Designing a minibinder against a TfoX-like protein

The surface this binder covers, on a TfoX-like protein from Actinomycetes, is a patch of strands and loops where methionines and aromatic rings lie among charged side chains. The binder is a helical protein of 90 residues. Every structure and outcome here is computed, and none has been checked by experiment.

Target sequence: MKPKISLKARLAYDDVAKGLADAGVVQGSMFGMPCLKIEKKMLGGLYGDAMTFKLPPEPREEALALTGAEHFDPGMGRPMKEWVVIPLEHSESWPKYAELALEFVSK

Starting binder: MTEKEDDIRVMRRAVDNIKEHISDKGTRREREEVTRGVEAAYRKNKRRIENARNDDQIDDGVVGWWGGLTEAVDDNLSLIEGWTLADVFN

Each round makes replacements in the working design, the best binder so far, and they carry forward only if the prediction improves.

Round 1. Q: Is the Asp59Ile and Thr70Val version a better binder than the starting design? A: No, it is predicted to be far poorer. Binder Asp59 forms a salt bridge with target Arg78 and a hydrogen bond to the target's Lys81 backbone, while binder Thr70 rests on target Met30. Isoleucine's side chain can make neither polar link, a plausible cause, but the variant cannot be placed reliably on the target.

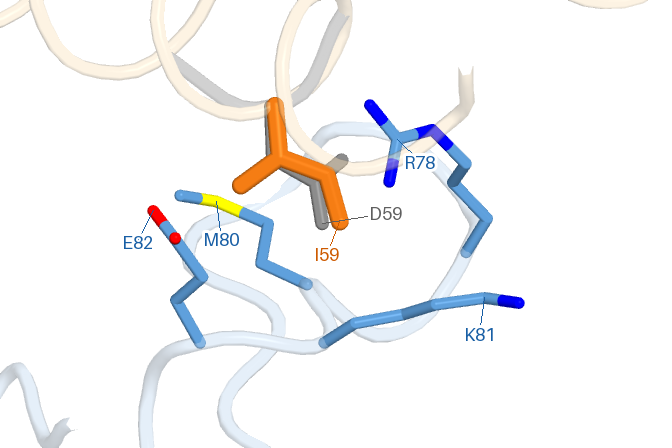
Asp59Ile overlaid on the earlier pose near target Arg78, Met80 and Lys81, with the old side chain gray, the new one orange and target residues blue. The close-ups each come from a single predicted structure, whose polar contacts are dashed; a bond that most other predictions lack is treated as absent in the text.

Round 2. Q: Do Asp6Arg and Trp65Phe help or hurt? A: They help predicted binding, and both enter the working design. Binder Asp6 has no lasting contact, whereas arginine reaches the target's Met76 backbone with a hydrogen bond and lies against its Gly77. Binder position 65 loses a faint contact with target Met76. Arginine's reach may explain the gain, though neither replacement is tested alone.

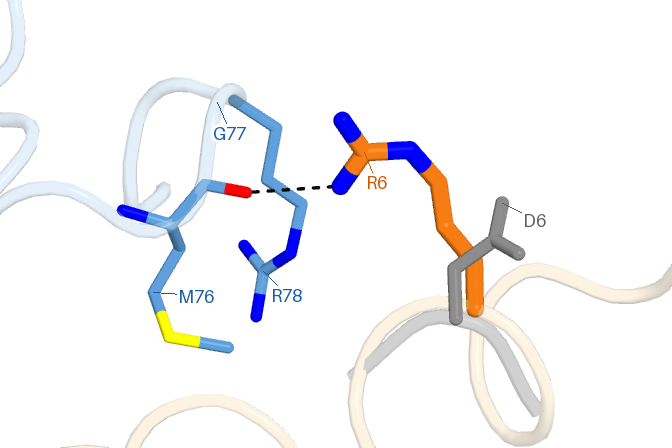
Asp6Arg beside target Met76, Gly77 and Arg78.

Round 3. Q: Do Ile18Phe and Trp66Val give the target a stronger partner? A: No, a roughly equivalent one is predicted. Binder Trp66 spans target Met30, Met33, Met42, Phe72 and Pro74, of which valine keeps only Met30. The larger binder Phe18 settles against target Phe31, perhaps offsetting that loss.

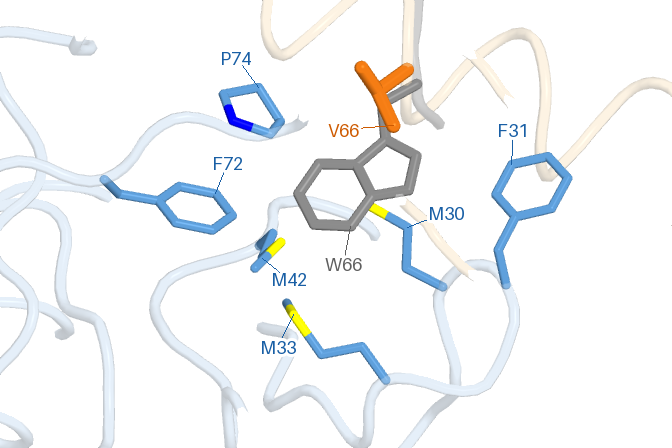
Trp66Val among target Met30, Met33, Met42, Phe72 and Pro74.

Round 4. Q: In what direction, if any, does Val10Arg move binding? A: Downward, in the model. Both side chains lean on target Met76, but binder Arg6 loses its hold on that loop. A second long, positive side chain one helical turn away may displace it.

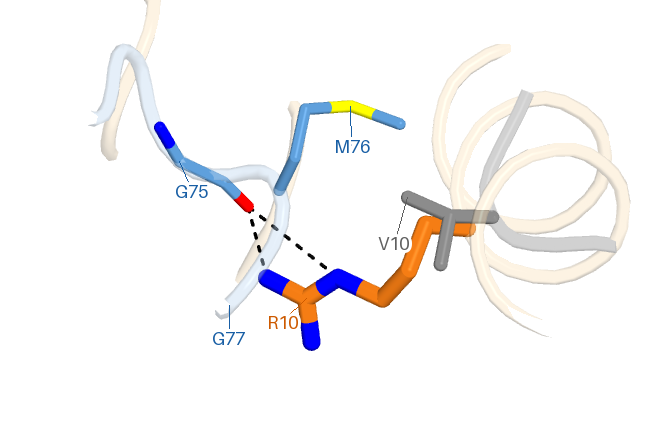
Val10Arg near target Gly75, Met76 and Gly77.

Round 5. Q: Do Arg48Lys and Arg53Glu make a better binder? A: No, the two designs are predicted to be on par. Neither position has a persistent target contact before or after, which probably explains why even a charge reversal is tolerated.

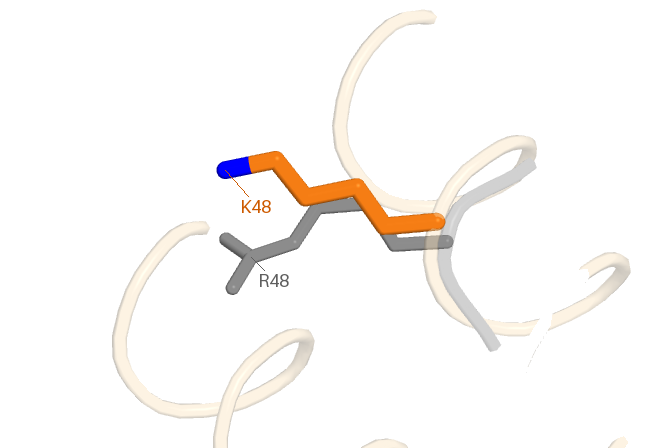
Arg48Lys, with no target residue near enough to draw.

Round 6. Q: Do Gly67Asp and Trp83Met help or hurt? A: They help greatly in the prediction, and both are kept. Binder Gly67 only grazes target Met30, while aspartate forms a salt bridge with target Lys54, despite the target's negative Glu82 nearby. Binder position 83 stays in light contact with target Phe31. The binder also shifts, bringing its Ile18 against that ring, so the new charge pair may be only part of the explanation.

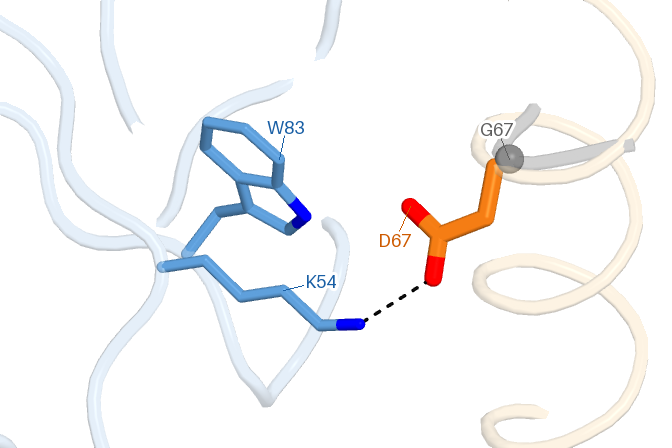
Gly67Asp near target Lys54 and Trp83, with the old binder overlaid on the new pose.

Round 7. Q: Does the target get a stronger partner with Asp74Ile and Phe89Ser? A: No, a far weaker one is expected. Isoleucine gives up the aspartate's salt bridge to target Lys37 and contact with target Lys40. Binder Phe89 covers the target's Pro74, Gly75 and Met76, whereas serine just brushes the methionine. Either loss could matter.

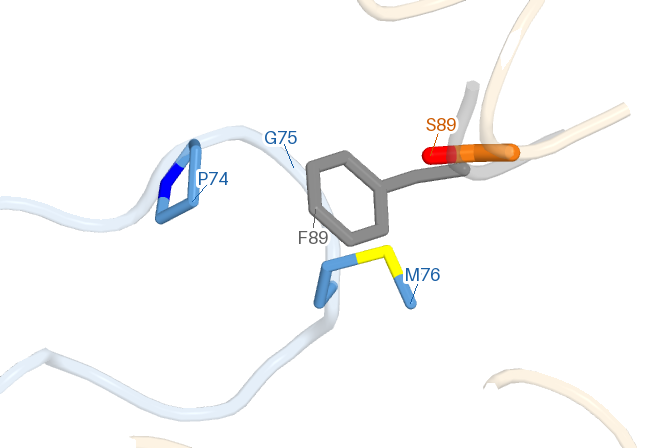
Phe89Ser beside target Pro74, Gly75 and Met76.

Round 8. Q: Which way, if at all, does Val88Arg move binding? A: Sharply downward, by prediction. Both residues contact target Phe31, but the binder shifts and its contacts around target Arg78 rearrange. A long, charged side chain probably fits this hydrophobic spot less well than compact valine.

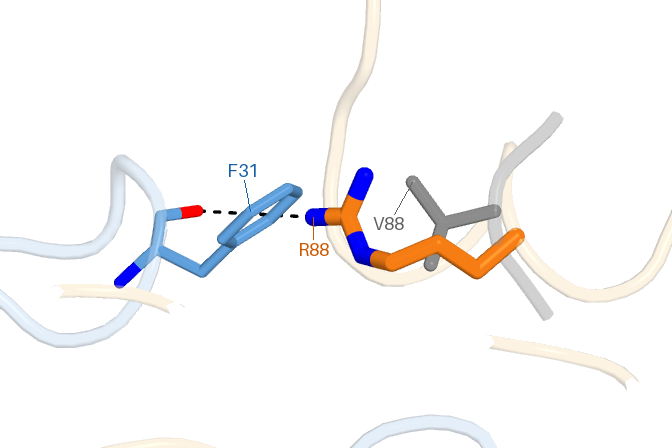
Val88Arg at target Phe31, with the old binder overlaid on the new pose.

Round 9. Q: Is the binder better with Ile18Glu and Ile80Val? A: No, it is modelled as much poorer. Both isoleucines press against target Phe31. Afterwards glutamate hardly reaches the ring, the shorter valine loses contact, and the pose shifts. This suggests that the ring favors close, nonpolar neighbors.

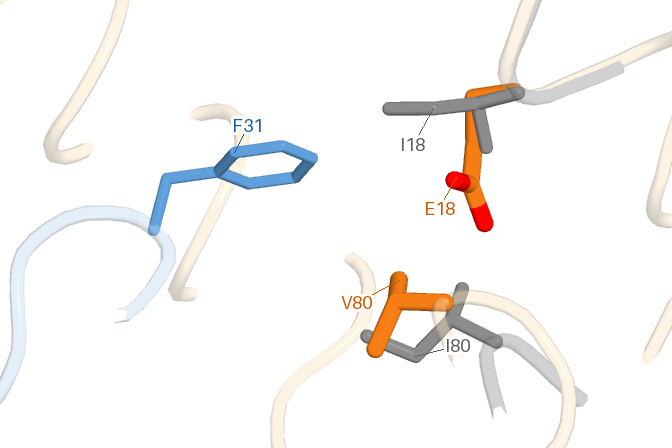
Ile80Val and Ile18Glu around target Phe31, with the old binder overlaid on the new pose.

Round 10. Q: Do Glu71Asp and Leu77Phe help or hurt? A: They hurt predicted binding. Shortening binder Glu71 removes glancing contacts with target Lys40 and Lys41, while binder position 77 moves from target Met30 to Ser29. Trading a greasy methionine for a small polar neighbor may be the cost.

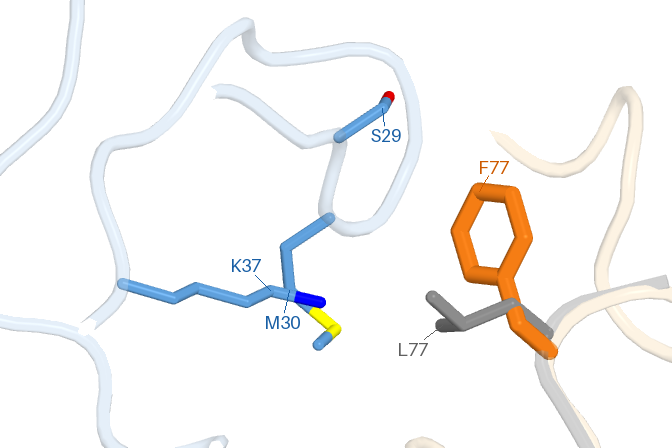
Leu77Phe near target Ser29, Met30 and Lys37.

Round 11. Q: Do Asp7Glu and Val10Ser produce a stronger partner? A: No, a much weaker one in the model. Glutamate preserves the salt bridge to target Arg78, but serine loses most of valine's contact with target Met76, and binder Val62 and Phe65 also come off that methionine. Lost hydrophobic cover seems the likelier cause.

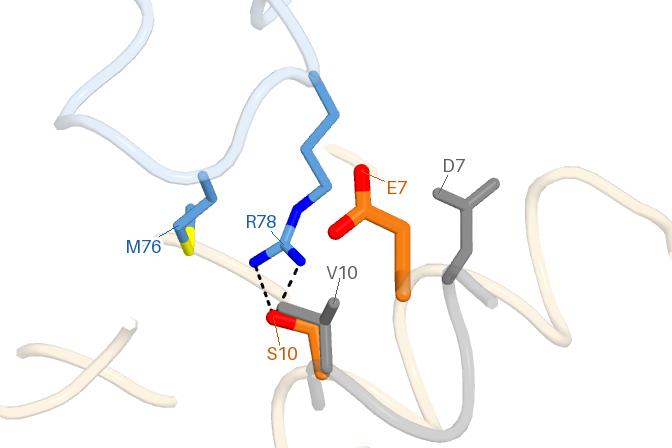
Asp7Glu and Val10Ser beside target Met76 and Arg78.

Round 12. Q: In what direction, if any, do Leu69Val and Phe89Trp take binding? A: Downward, as computed. Binder position 69 still meets target Phe31, and tryptophan keeps the phenylalanine's contacts while adding a hydrogen bond to the target's Pro74 backbone. Those contacts don't explain the drop, though binder Trp66 and Leu85 lose some packing, hinting at a disturbed fit.

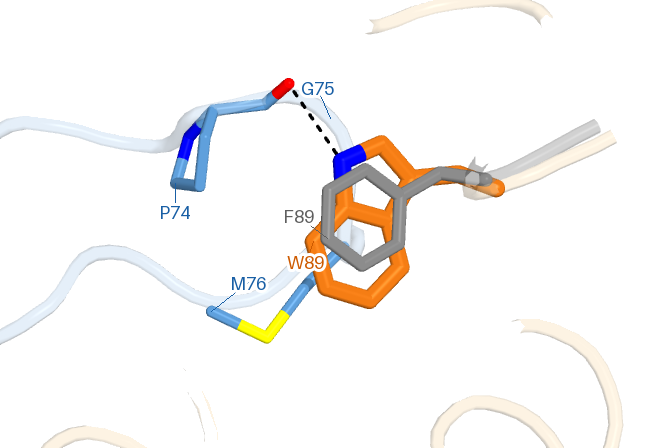
Phe89Trp near target Pro74, Gly75 and Met76.

Round 13. Q: Is the Asp7Arg version a better binder than the working design? A: No, they are on par in the prediction. This position's salt bridge to target Arg78 disappears, but arginine still lies against that residue and hydrogen bonds to the target backbone at Met76 and Gly77. The exchanges appear to balance.

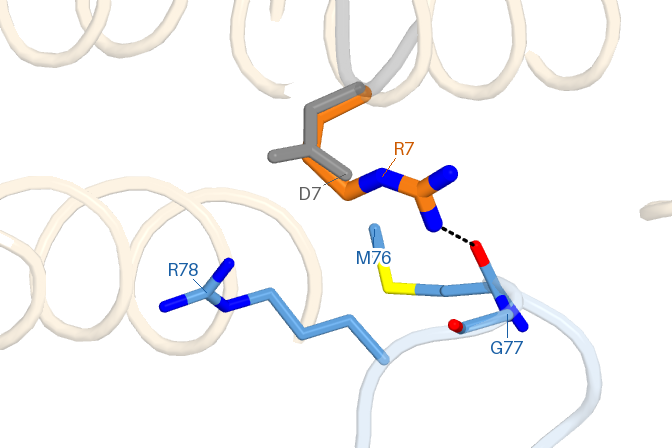
Asp7Arg beside target Met76, Gly77 and Arg78.

Round 14. Q: Do Asp7Glu and Met83Gly help or hurt? A: They hurt modelled binding badly. Beforehand, binder Asp7 pairs with target Arg78, and binder Met83 skims target Phe31 and Gly32. The variant has no trustworthy placement, so its contacts are unknown. Glycine may loosen the binder's loop, but the glutamate could share the blame.

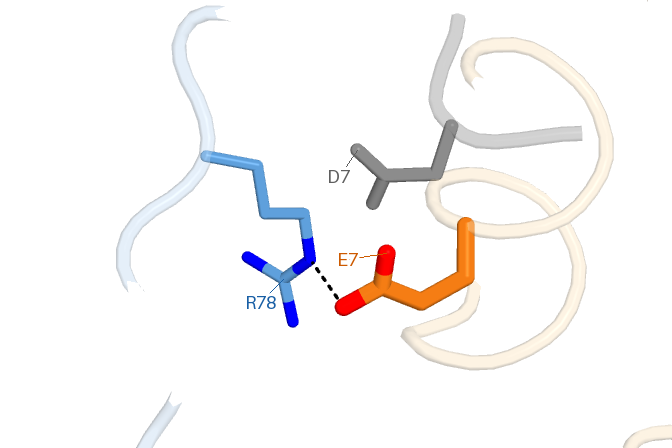
Asp7Glu near target Arg78.

Round 15. Q: Do Ile18Leu and Asp59Trp give the target a stronger partner? A: No, a weaker one is predicted. Leucine loses the isoleucine's contact with target Phe31. Tryptophan lies against target His71, Arg78 and Lys81 but forfeits the salt bridge to Arg78. The added bulk apparently does not make up for these losses.

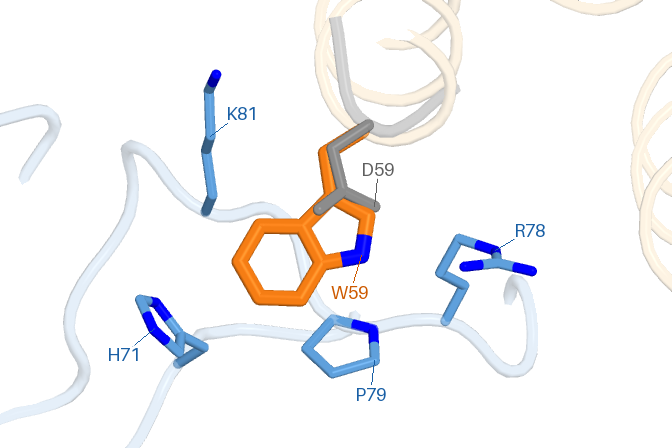
Asp59Trp among target His71, Arg78, Pro79 and Lys81.

Round 16. Q: Which way, if at all, do Arg43Asp and Asp74Ser move binding? A: Predicted binding stays about where it is. Binder position 43 has no regular target contact in either form. Binder Ser74 exchanges a salt bridge with target Lys37 for hydrogen bonds to that lysine and the target's Lys40 backbone.

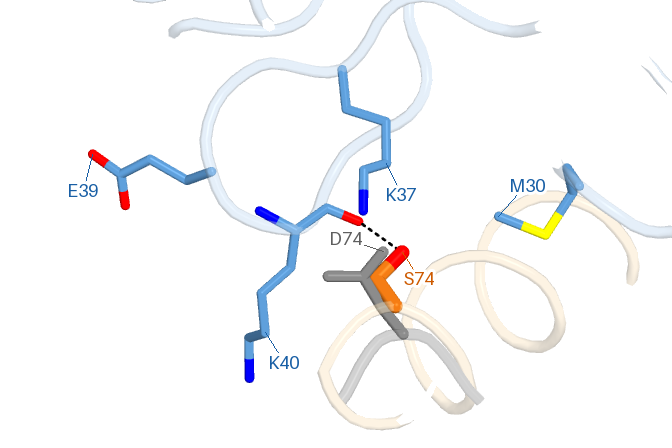
Asp74Ser near target Met30, Lys37, Glu39 and Lys40.

Round 17. Q: Does Asp74Ser alone make a better binder? A: Yes, it is predicted to be better and becomes the working design. Serine again hydrogen bonds to target Lys37 and Lys40, now also reaching Lys37 with its side chain. As in round 16, binder Asp67 gains a hydrogen bond to target Trp83, and binder Glu71 meets target Lys40. A smaller residue may let the helix sit closer. The comparison suggests that Arg43Asp cancels this benefit indirectly.

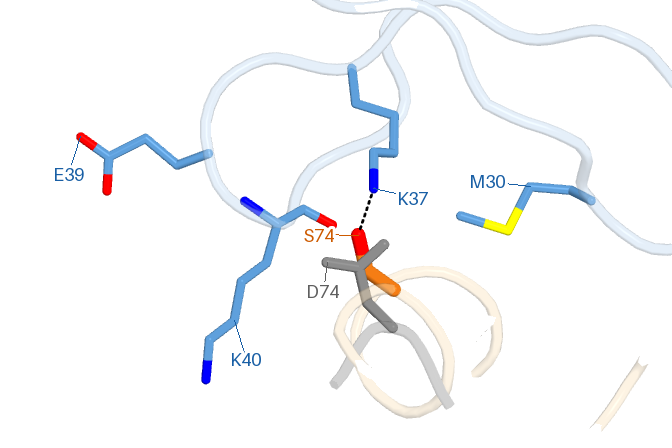
Asp74Ser beside target Met30, Lys37, Glu39 and Lys40.

Round 18. Q: Do Asp7Leu and Gly61Ala help or hurt? A: They help in the model, and both are kept. Leucine gives up the salt bridge to target Arg78 but stays against it, plausibly along its nonpolar stem. Binder position 61 remains without a steady contact, though alanine may stabilize its helix. The two effects cannot be separated.

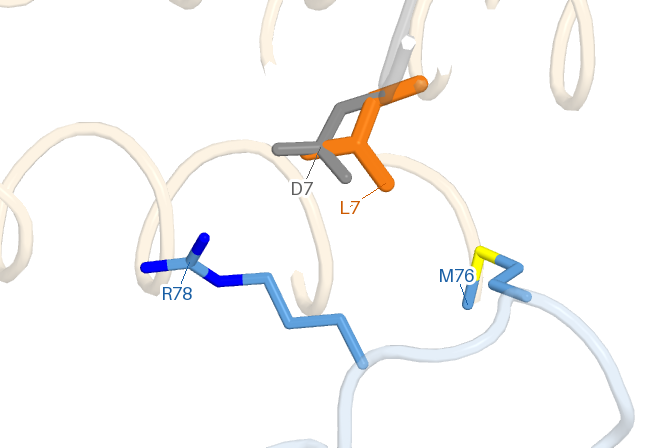
Asp7Leu near target Met76 and Arg78.

The overall best design carries Asp6Arg, Asp7Leu, Gly61Ala, Trp65Phe, Gly67Asp, Asp74Ser and Trp83Met. It is predicted to bind far better than the start, with a confidently modelled interface.

Final binder: MTEKERLIRVMRRAVDNIKEHISDKGTRREREEVTRGVEAAYRKNKRRIENARNDDQIDDAVVGFWDGLTEAVSDNLSLIEGMTLADVFN

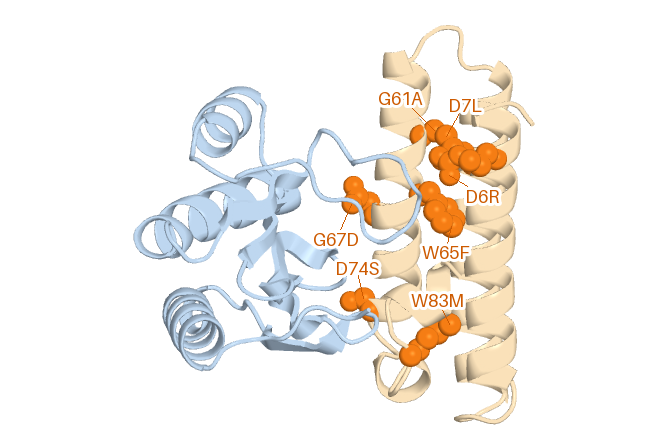
The final complex, with the target pale blue, the binder pale orange and side chains that differ from the start as orange spheres.

The predictions favor a binder that surrounds target Phe31 and Met76 with hydrophobic side chains. Binder Ile18, Leu69, Ile80, Met83, Leu85 and Val88 gather around the ring, while binder Val10, Val62, Phe65 and Phe89 cover the methionine. Binder Trp66 spans a broad hydrophobic patch, although valine is tolerated there alongside Ile18Phe.

Around this core, the favored designs pair binder Asp59 with target Arg78 and binder Asp67 with target Lys54. They also have a long hydrogen bond donor at binder position 6 and a small polar residue at 74. Binder position 7 does not appear to need its salt bridge.

The predictions argue against arginine at binder positions 10 and 88. Less certainly, since the evidence comes from paired replacements, they discourage making the residues around target Phe31 and Met76 smaller or more polar, putting glycine at binder position 83, and fitting bulkier rings at binder positions 59, 77 and 89.